# A Minibinder Meets the Tryptophan of Thioredoxin

A tryptophan, right beside the active-site cysteines, was the landmark of our site on a Lachnospiraceae thioredoxin.

The target sequence: MSVMKVTNSNYTQEVLESNVPVLIDFFADWCMPCKMFAPIVDEVAAAHEGKVKVVKINIDDDPELAQEYRVMSIPTLKLVDAKEVKGTNVGAMSKAELESWLLGHGVQL

Our starting minibinder, 68 residues long: ENVLERLRRRLIYRITVYYLTNGLPDEAEYYEQIEMARNGTPEEIIRWLRERGFENFARAFERAWREQ

Predicted structure:
């Protein structure tokens, strides 16, 4: 069960118009730490469906969107709720760390 | 504004994120790549990208160069 890919074409619908907080995983295909982190992000997405919406953005496909979020290294997580960035994490995390991080930013799991 | 300028900026961003992500020890190599992206001719950039396997980016530069 993979995390949905977001591009400029579906960004407004999937992120800005979301009724739940959105966790964005910024990645690129050349990024080995991103590939190692993706299964952890997938697990969290599956475990908390309906509580947080998890999506991913490929920075090579949509560099302008990534730059708007000020992403300068990857993987980077951005938590978006009510059209505002509520949190940023640079680098990978364990599943437990990611769940703690979400709770700390007010996401009900 | 023009497509080539936009592609140069996109390439600069990609090189920068790659450098910051991988913690490259060779700062000179980073600046050489940035110089190519900023000041290389489209032909030089296309060849440079193809040598590195960035075929999609190279094709985008090639289309933009051909159409100017």
């Amino acid at each position: 069960m993979s995390v949905m890919k977001v591009t400029n074409s579906n960004y407004t619908q999937e992120v800005l118009e979301s009724n739940v907080p959105v966790l964005i995983d910024f990645f690129a295909d050349w990024c080995m730490p991103c590939k190692m982190f993706a299964p952890i992000v997938d697990e969290v997405a599956a475990a908390h469906e309906g509580k947080v919406k998890v999506v991913k953005i490929n920075i090579d496909d949509d560099p302008e969107l990534a730059q708007e979020y000020r992403v300068m290294s990857i993987p980077t997580l951005k938590l978006v709720d009510a059209k505002e960035v509520k949190g940023t994490n640079v680098g990978a995390m364990s599943k437990a760390e990611l769940e703690s991080w979400l709770l700390g930013h007010g996401v009900q799991l | 504004e023009n497509v080539l300028e936009r592609l140069r900026r996109r390439l600069i961003y990609r090189i920068t994120v790659y450098y910051l992500t991988n913690g490259l020890p060779d700062e000179a190599e980073y600046y050489e790549q940035i110089e190519m992206a900023r000041n290389g001719t489209p032909e030089e950039i296309i060849r440079w990208l193809r040598e590195r396997g960035f075929e999609n980016f190279a094709r985008a530069f090639e289309r933009a160069w051909r159409e100017q």

Nothing here was measured; every structure and outcome was computed.

The binder began with its first helix across the site. At one end, Arg10 and Arg14 formed salt bridges with the target's Glu64 and Asp60, respectively. Tyr13 occupied the middle, and Val17, Tyr18 and Thr21 gathered around that target tryptophan, Trp30. Each round edited the running best.

## The first helix

Round one brought Arg10Tyr and Tyr18Lys. Benchmarked against the starting design, the variant ranked far lower for predicted binding. It could not be placed reliably on the target, perhaps because it gave up both a salt bridge to Glu64 and an aromatic neighbour for Trp30.

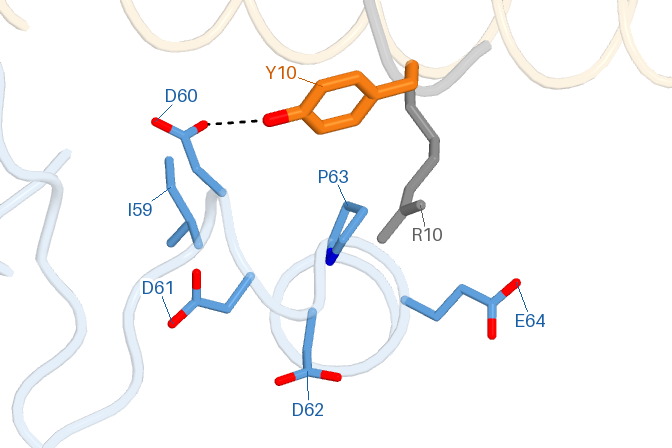
Arg10Tyr near target Pro63 and Glu64, with the old side chain gray, the new one orange and target residues blue. These views use one predicted model apiece and draw its polar contacts as dashes; the description keeps to bonds found in a majority of the models.

Next, Arg14Asp, Thr16Lys and Glu35Asp rendered the modelled binder far less sticky, with no dependable pose. Thr16 had only grazed the target, and Glu35 had no lasting contact. The likeliest culprit was Asp14, which put a negative charge where target Asp60 had enjoyed a positive partner.

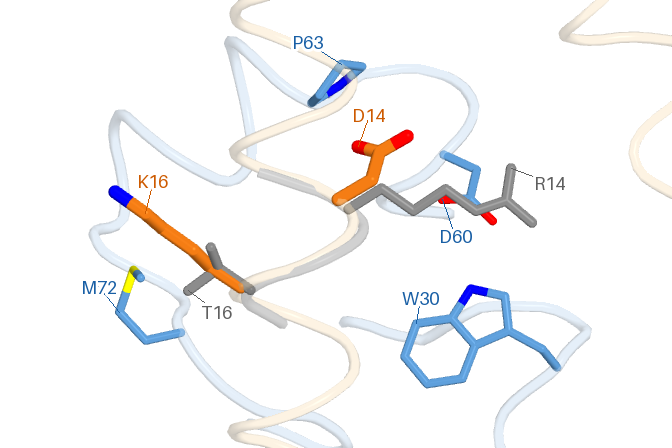
Arg14Asp and Thr16Lys, overlaid on the earlier pose, near target Asp60 and Met72.

In this binder, Tyr13Phe with Val17Leu sharply reduced predicted binding and left the pose uncertain. Tyr13 had lain against target Ile59, Pro63, Ala66 and Gln67 while hydrogen-bonding to the backbone of Val71. Phenylalanine lacked the hydroxyl for that bond, and leucine may have crowded valine's place among target Trp30, Ile59, Met72 and Ile74.

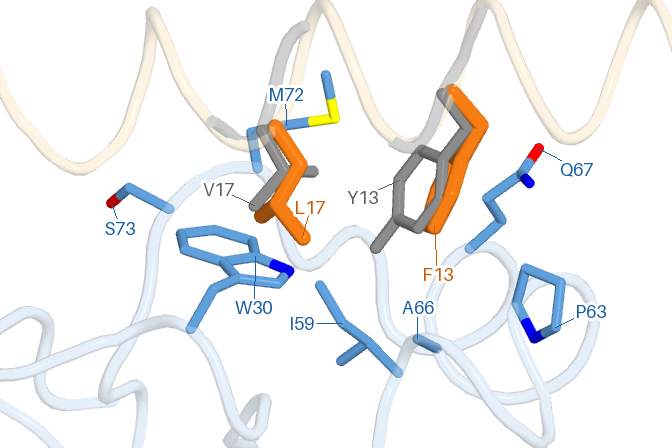
Tyr13Phe and Val17Leu, overlaid on the earlier pose, near target Trp30, Ile59 and Gln67.

## Around the tryptophan

Carrying Asn22Met and Glu51Ala, the round-four binder formed a stronger predicted interaction than the running best. Asn22 had scarcely reached target Trp30, whereas methionine's longer, nonpolar chain settled against the ring. Position 51, on the third helix, had no steady contact before or after, so Met22 was the more plausible contributor, though it was never tested alone. Both edits were kept.

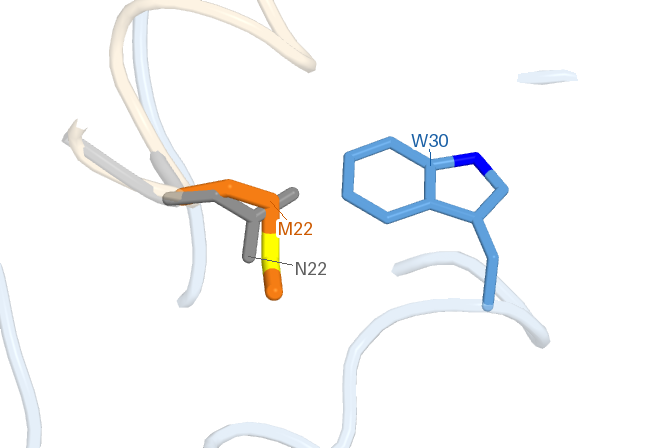
Asn22Met beside target Trp30.

Round five tried Val17Trp and Leu20Tyr. Against the new running best, it ranked far lower for predicted binding, without a trustworthy pose. Both original residues had touched target Met72, and two bulky rings may not have fitted there.

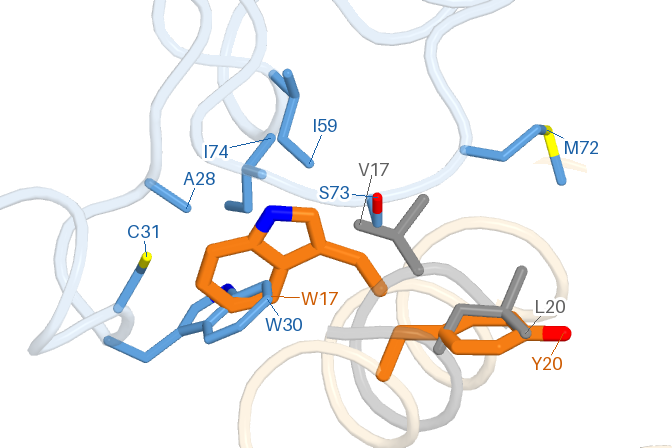
Val17Trp and Leu20Tyr, overlaid on the earlier pose, near target Trp30, Met72 and Ile74.

## The loop backbone and the acidic patch

Tyr13Glu and Arg14Lys made the binder far less sticky in the prediction, and its placement became unclear. Lysine retained a positive charge for target Asp60, but glutamate replaced a ring with an acid on a largely nonpolar surface, probably a costly exchange.

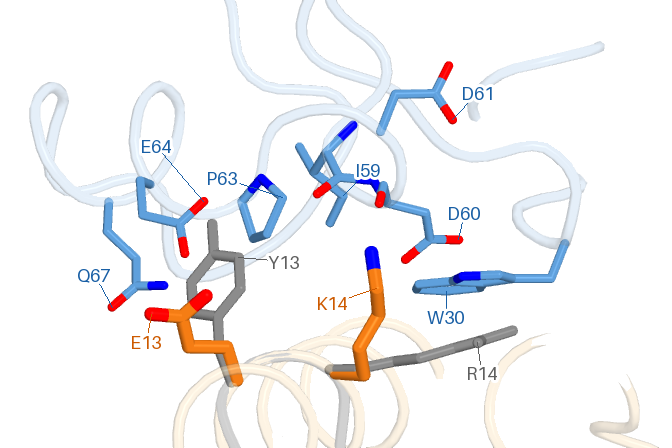
Tyr13Glu and Arg14Lys, overlaid on the earlier pose, near target Ile59, Asp60 and Pro63.

In round seven, Tyr13Gln with Thr21Ile greatly reduced computed binding. No reliable pose emerged, but the old contacts offered a clue: these residues had hydrogen-bonded to the target backbone at Val71 and Ile74, respectively. Both hydroxyls were now gone.

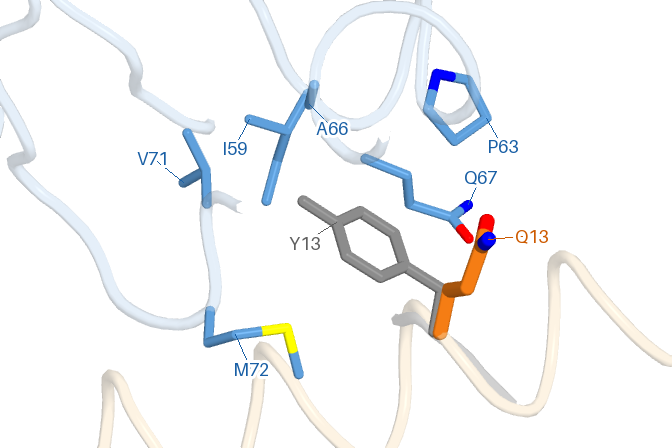
Tyr13Gln, overlaid on the earlier pose, near target Ile59 and Val71.

With Arg10Met and Arg14Lys, the binder's predicted interaction was weaker than that of the running best. Lys14 preserved the salt bridge to target Asp60, while Met10 touched Pro63 and Glu64 without pairing charges. The binder's Arg6 took over the Glu64 bridge and Arg9 hydrogen-bonded to Gln67, but Tyr13 lost target Ile59 and Val17 lost Trp30. That looser packing may have outweighed the gains.

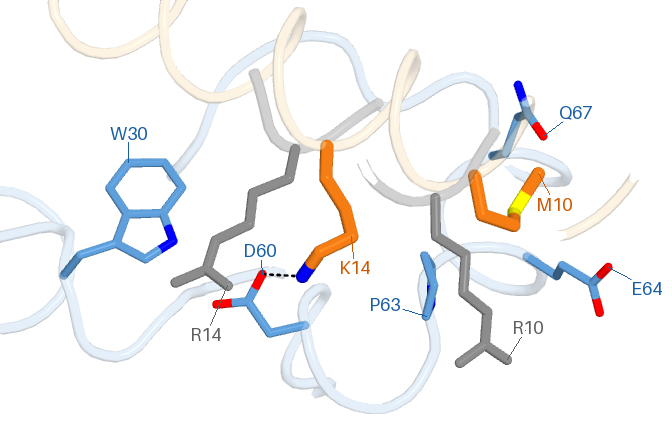
Arg10Met and Arg14Lys near target Asp60, Pro63 and Glu64.

Compared with the running best, the Arg14Asn and Thr21Met variant ranked far lower for predicted binding and had no convincing pose. Asparagine lacked the charge to pair with target Asp60, and methionine lacked a hydroxyl for the Ile74 backbone; either loss could have mattered.

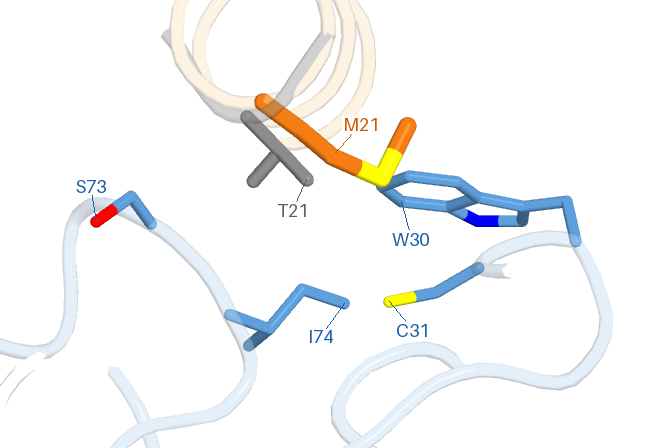
Thr21Met, overlaid on the earlier pose, near target Trp30 and Ile74.

In round ten, Arg6Lys, Arg10Tyr and Arg14Gln left the modelled binder far less sticky, its position unresolved. Arg6 had only brushed target Glu64, so suspicion fell on removing the salt-bridge partners of Glu64 and Asp60 together.

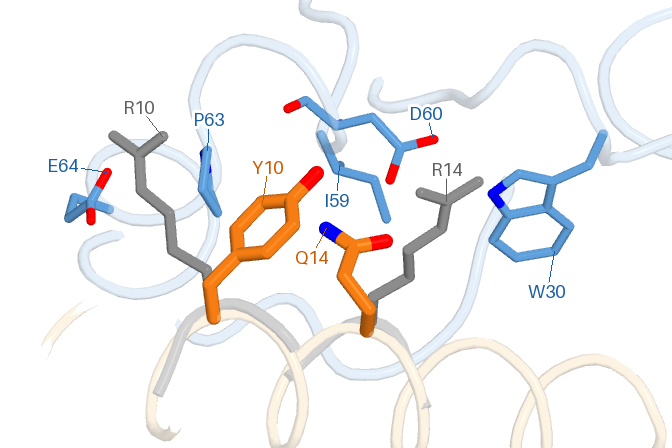
Arg10Tyr and Arg14Gln, overlaid on the earlier pose, near target Asp60 and Glu64.

## Behind the contact face

On the binder's second and fourth helices, Tyr30Leu and Ala60Leu reduced predicted binding. Neither position touched the target consistently, before or after, so the contacts did not explain the result.

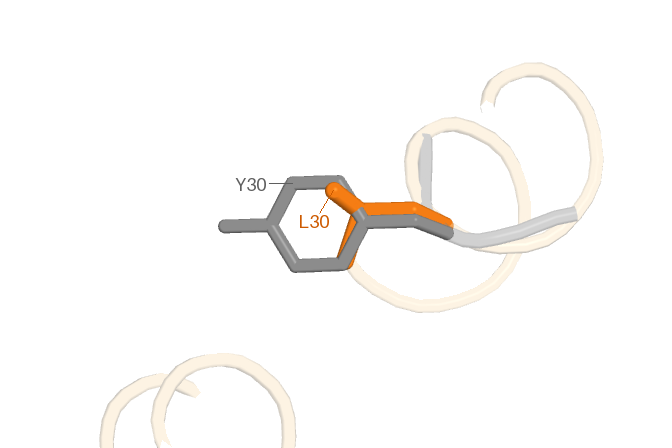
The binder's Tyr30Leu, with no target residue close enough to draw.

## The central patch and its edges

Carrying Tyr13Thr and Val17Trp, the binder formed a far weaker predicted interaction than the running best, with no credible pose. Threonine was probably too short to reach target Val71, and tryptophan may again have overfilled valine's space.

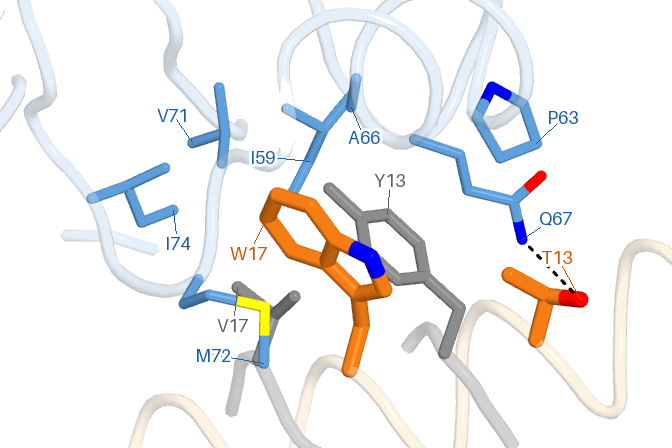
Tyr13Thr and Val17Trp near target Ile59, Val71 and Ile74.

Set against the running best, the Arg10Ile, Tyr13Val and Leu20Thr variant ranked far lower for computed binding and could not be positioned with confidence. These shorter, beta-branched residues may have lost the reach to target Glu64, Val71 and Met72, and may also have suited a helix poorly.

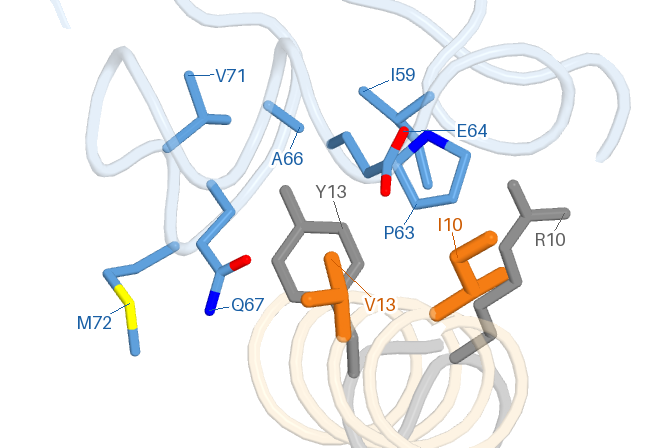
Tyr13Val and Arg10Ile near target Pro63, Glu64 and Val71.

At the same positions, Arg10Phe, Tyr13Leu and Leu20Ile left the modelled binder about as sticky as before. The pose shifted: Phe10 covered target Ile59, Pro63 and Ala66, formerly Tyr13's territory, while Leu13 moved to Met72 and Ile20 lost steady contact. The binder gained contacts with target Gln67, but lost some Val17 packing and Thr21's hydrogen bond, and its Arg6 approached the like-charged target Arg70. Perhaps one ring stood in for another. The edits were not kept.

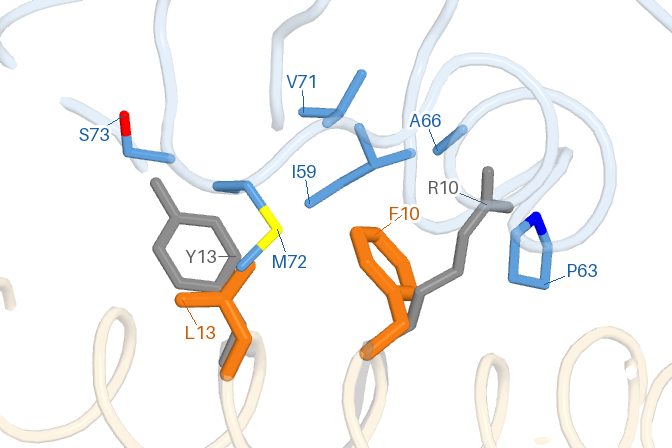
Tyr13Leu and Arg10Phe near target Ile59, Pro63 and Met72, with the old binder overlaid on the new pose.

In round fifteen, Arg6Tyr and Leu20Lys reduced predicted binding. Tyr6 gained a hydrogen bond to target Glu64, and Lys20 still lay against Met72. However, the binder's Arg10 lost its Glu64 salt bridge and Tyr13 slipped off target Ile59, suggesting that the new bond did not repay those losses.

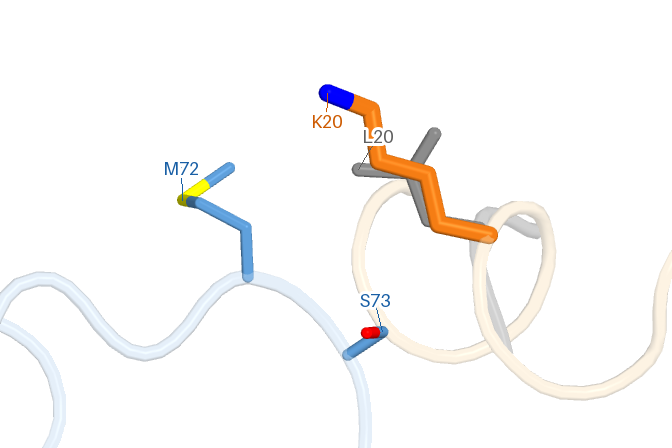
Leu20Lys beside target Met72 and Ser73.

## The acidic patch and the fourth helix

With Arg10Asn and Asn56His, the binder formed a stronger predicted interaction than the running best. Asn10 stayed against target Pro63 and hydrogen-bonded to Glu64 and Gln67, its amide able to both donate and accept. The binder's Arg6 picked up the Glu64 salt bridge, and Arg14 gained a hydrogen bond to Asp60's backbone.

Meanwhile, on the fourth helix, His56 rested against target Trp30 and Asp60 and hydrogen-bonded to the latter, where Asn56 had made no lasting contact. Either edit could have driven the gain, and both were carried forward.

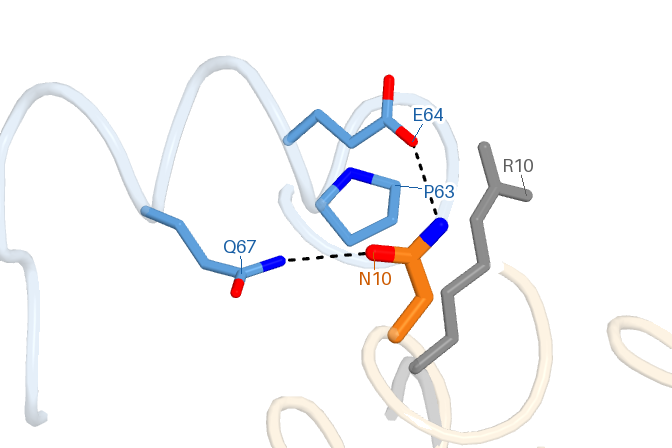
Arg10Asn near target Pro63, Glu64 and Gln67.

Benchmarked against that design, the Ile15Leu, Ala60Leu and Arg66Tyr variant ranked higher for predicted binding and became the running best. The binder's Leu60 reached target Asp60, which alanine had not, while positions 15 and 66 stayed out of steady contact and Arg14 lost touch with target Pro63. Ala60Leu had also appeared in the weaker round-eleven variant, without that contact, so any benefit probably depended on its company, perhaps nearby His56.

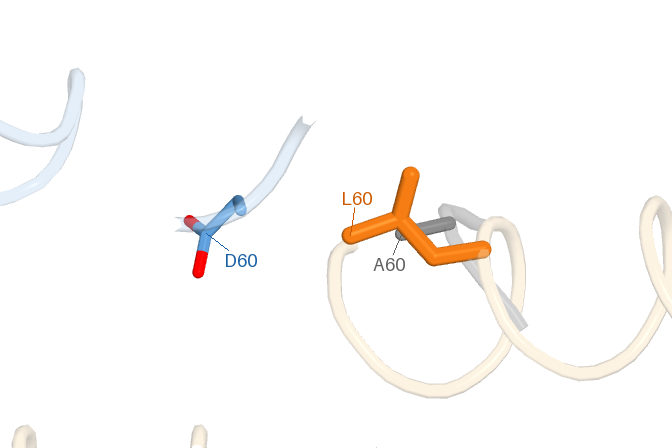
The binder's Ala60Leu beside target Asp60.

Asn10Arg and Tyr19Phe rendered the modelled binder far less sticky. Arginine regained its salt bridge to target Glu64 but gave up asparagine's hydrogen bonds to Glu64 and Gln67, and Tyr13 lost its packing against target Val71. Position 19 had no steady contact either way. This suggested that asparagine suited the remodelled interface better, although an indirect effect of Phe19 remained possible.

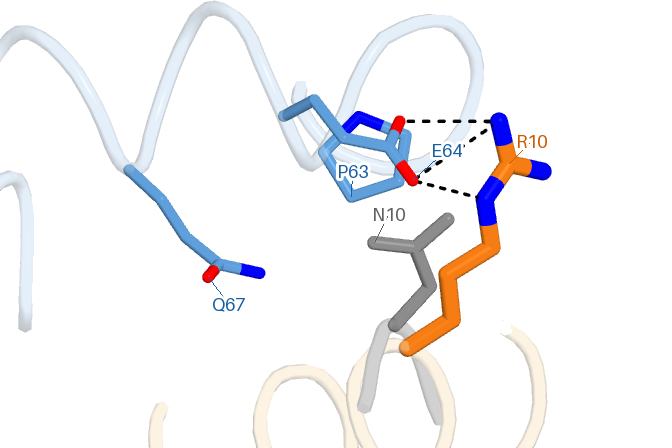
Asn10Arg near target Pro63, Glu64 and Gln67.

## The whole interface

The best design came from round seventeen and ranked far above the start for predicted binding, with a confidently modelled interface. It carried Arg10Asn, Ile15Leu, Asn22Met, Glu51Ala, Asn56His, Ala60Leu and Arg66Tyr.

Its sequence: ENVLERLRRNLIYRLTVYYLTMGLPDEAEYYEQIEMARNGTPEEIIRWLRARGFEHFARLFERAWYEQ

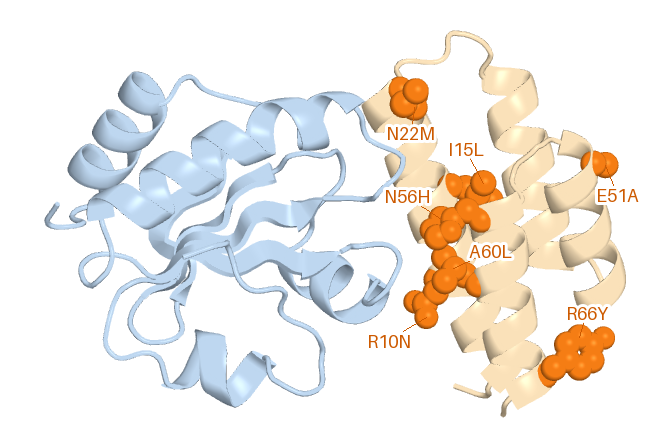
The final complex, with the target pale blue, the binder pale orange and side chains that differ from the start as orange spheres.

So what did this target want? The predictions favored a first helix with Tyr13 and Thr21 offering hydroxyls to the target backbone at Val71 and Ile74, compact Val17 between them, and Leu20 against target Met72. Around target Trp30, they favored aromatic or nonpolar company, supplied by the binder's Tyr18, Met22 and Phe57.

At the acidic patch, the preferred design combined charge with hydrogen bonding. The binder's Arg6, Arg9 and Asn10 met target Glu64, with Arg9 now providing the salt bridge, while Arg14, His56 and Leu60 surrounded target Asp60.

Because edits always came in groups, the warnings were inferences. The predictions disfavored variants that enlarged binder position 17, removed the positive charge at 14 or the hydroxyl at 21, or replaced Tyr13, a loss tolerated only when the pose shifted and another ring took its place.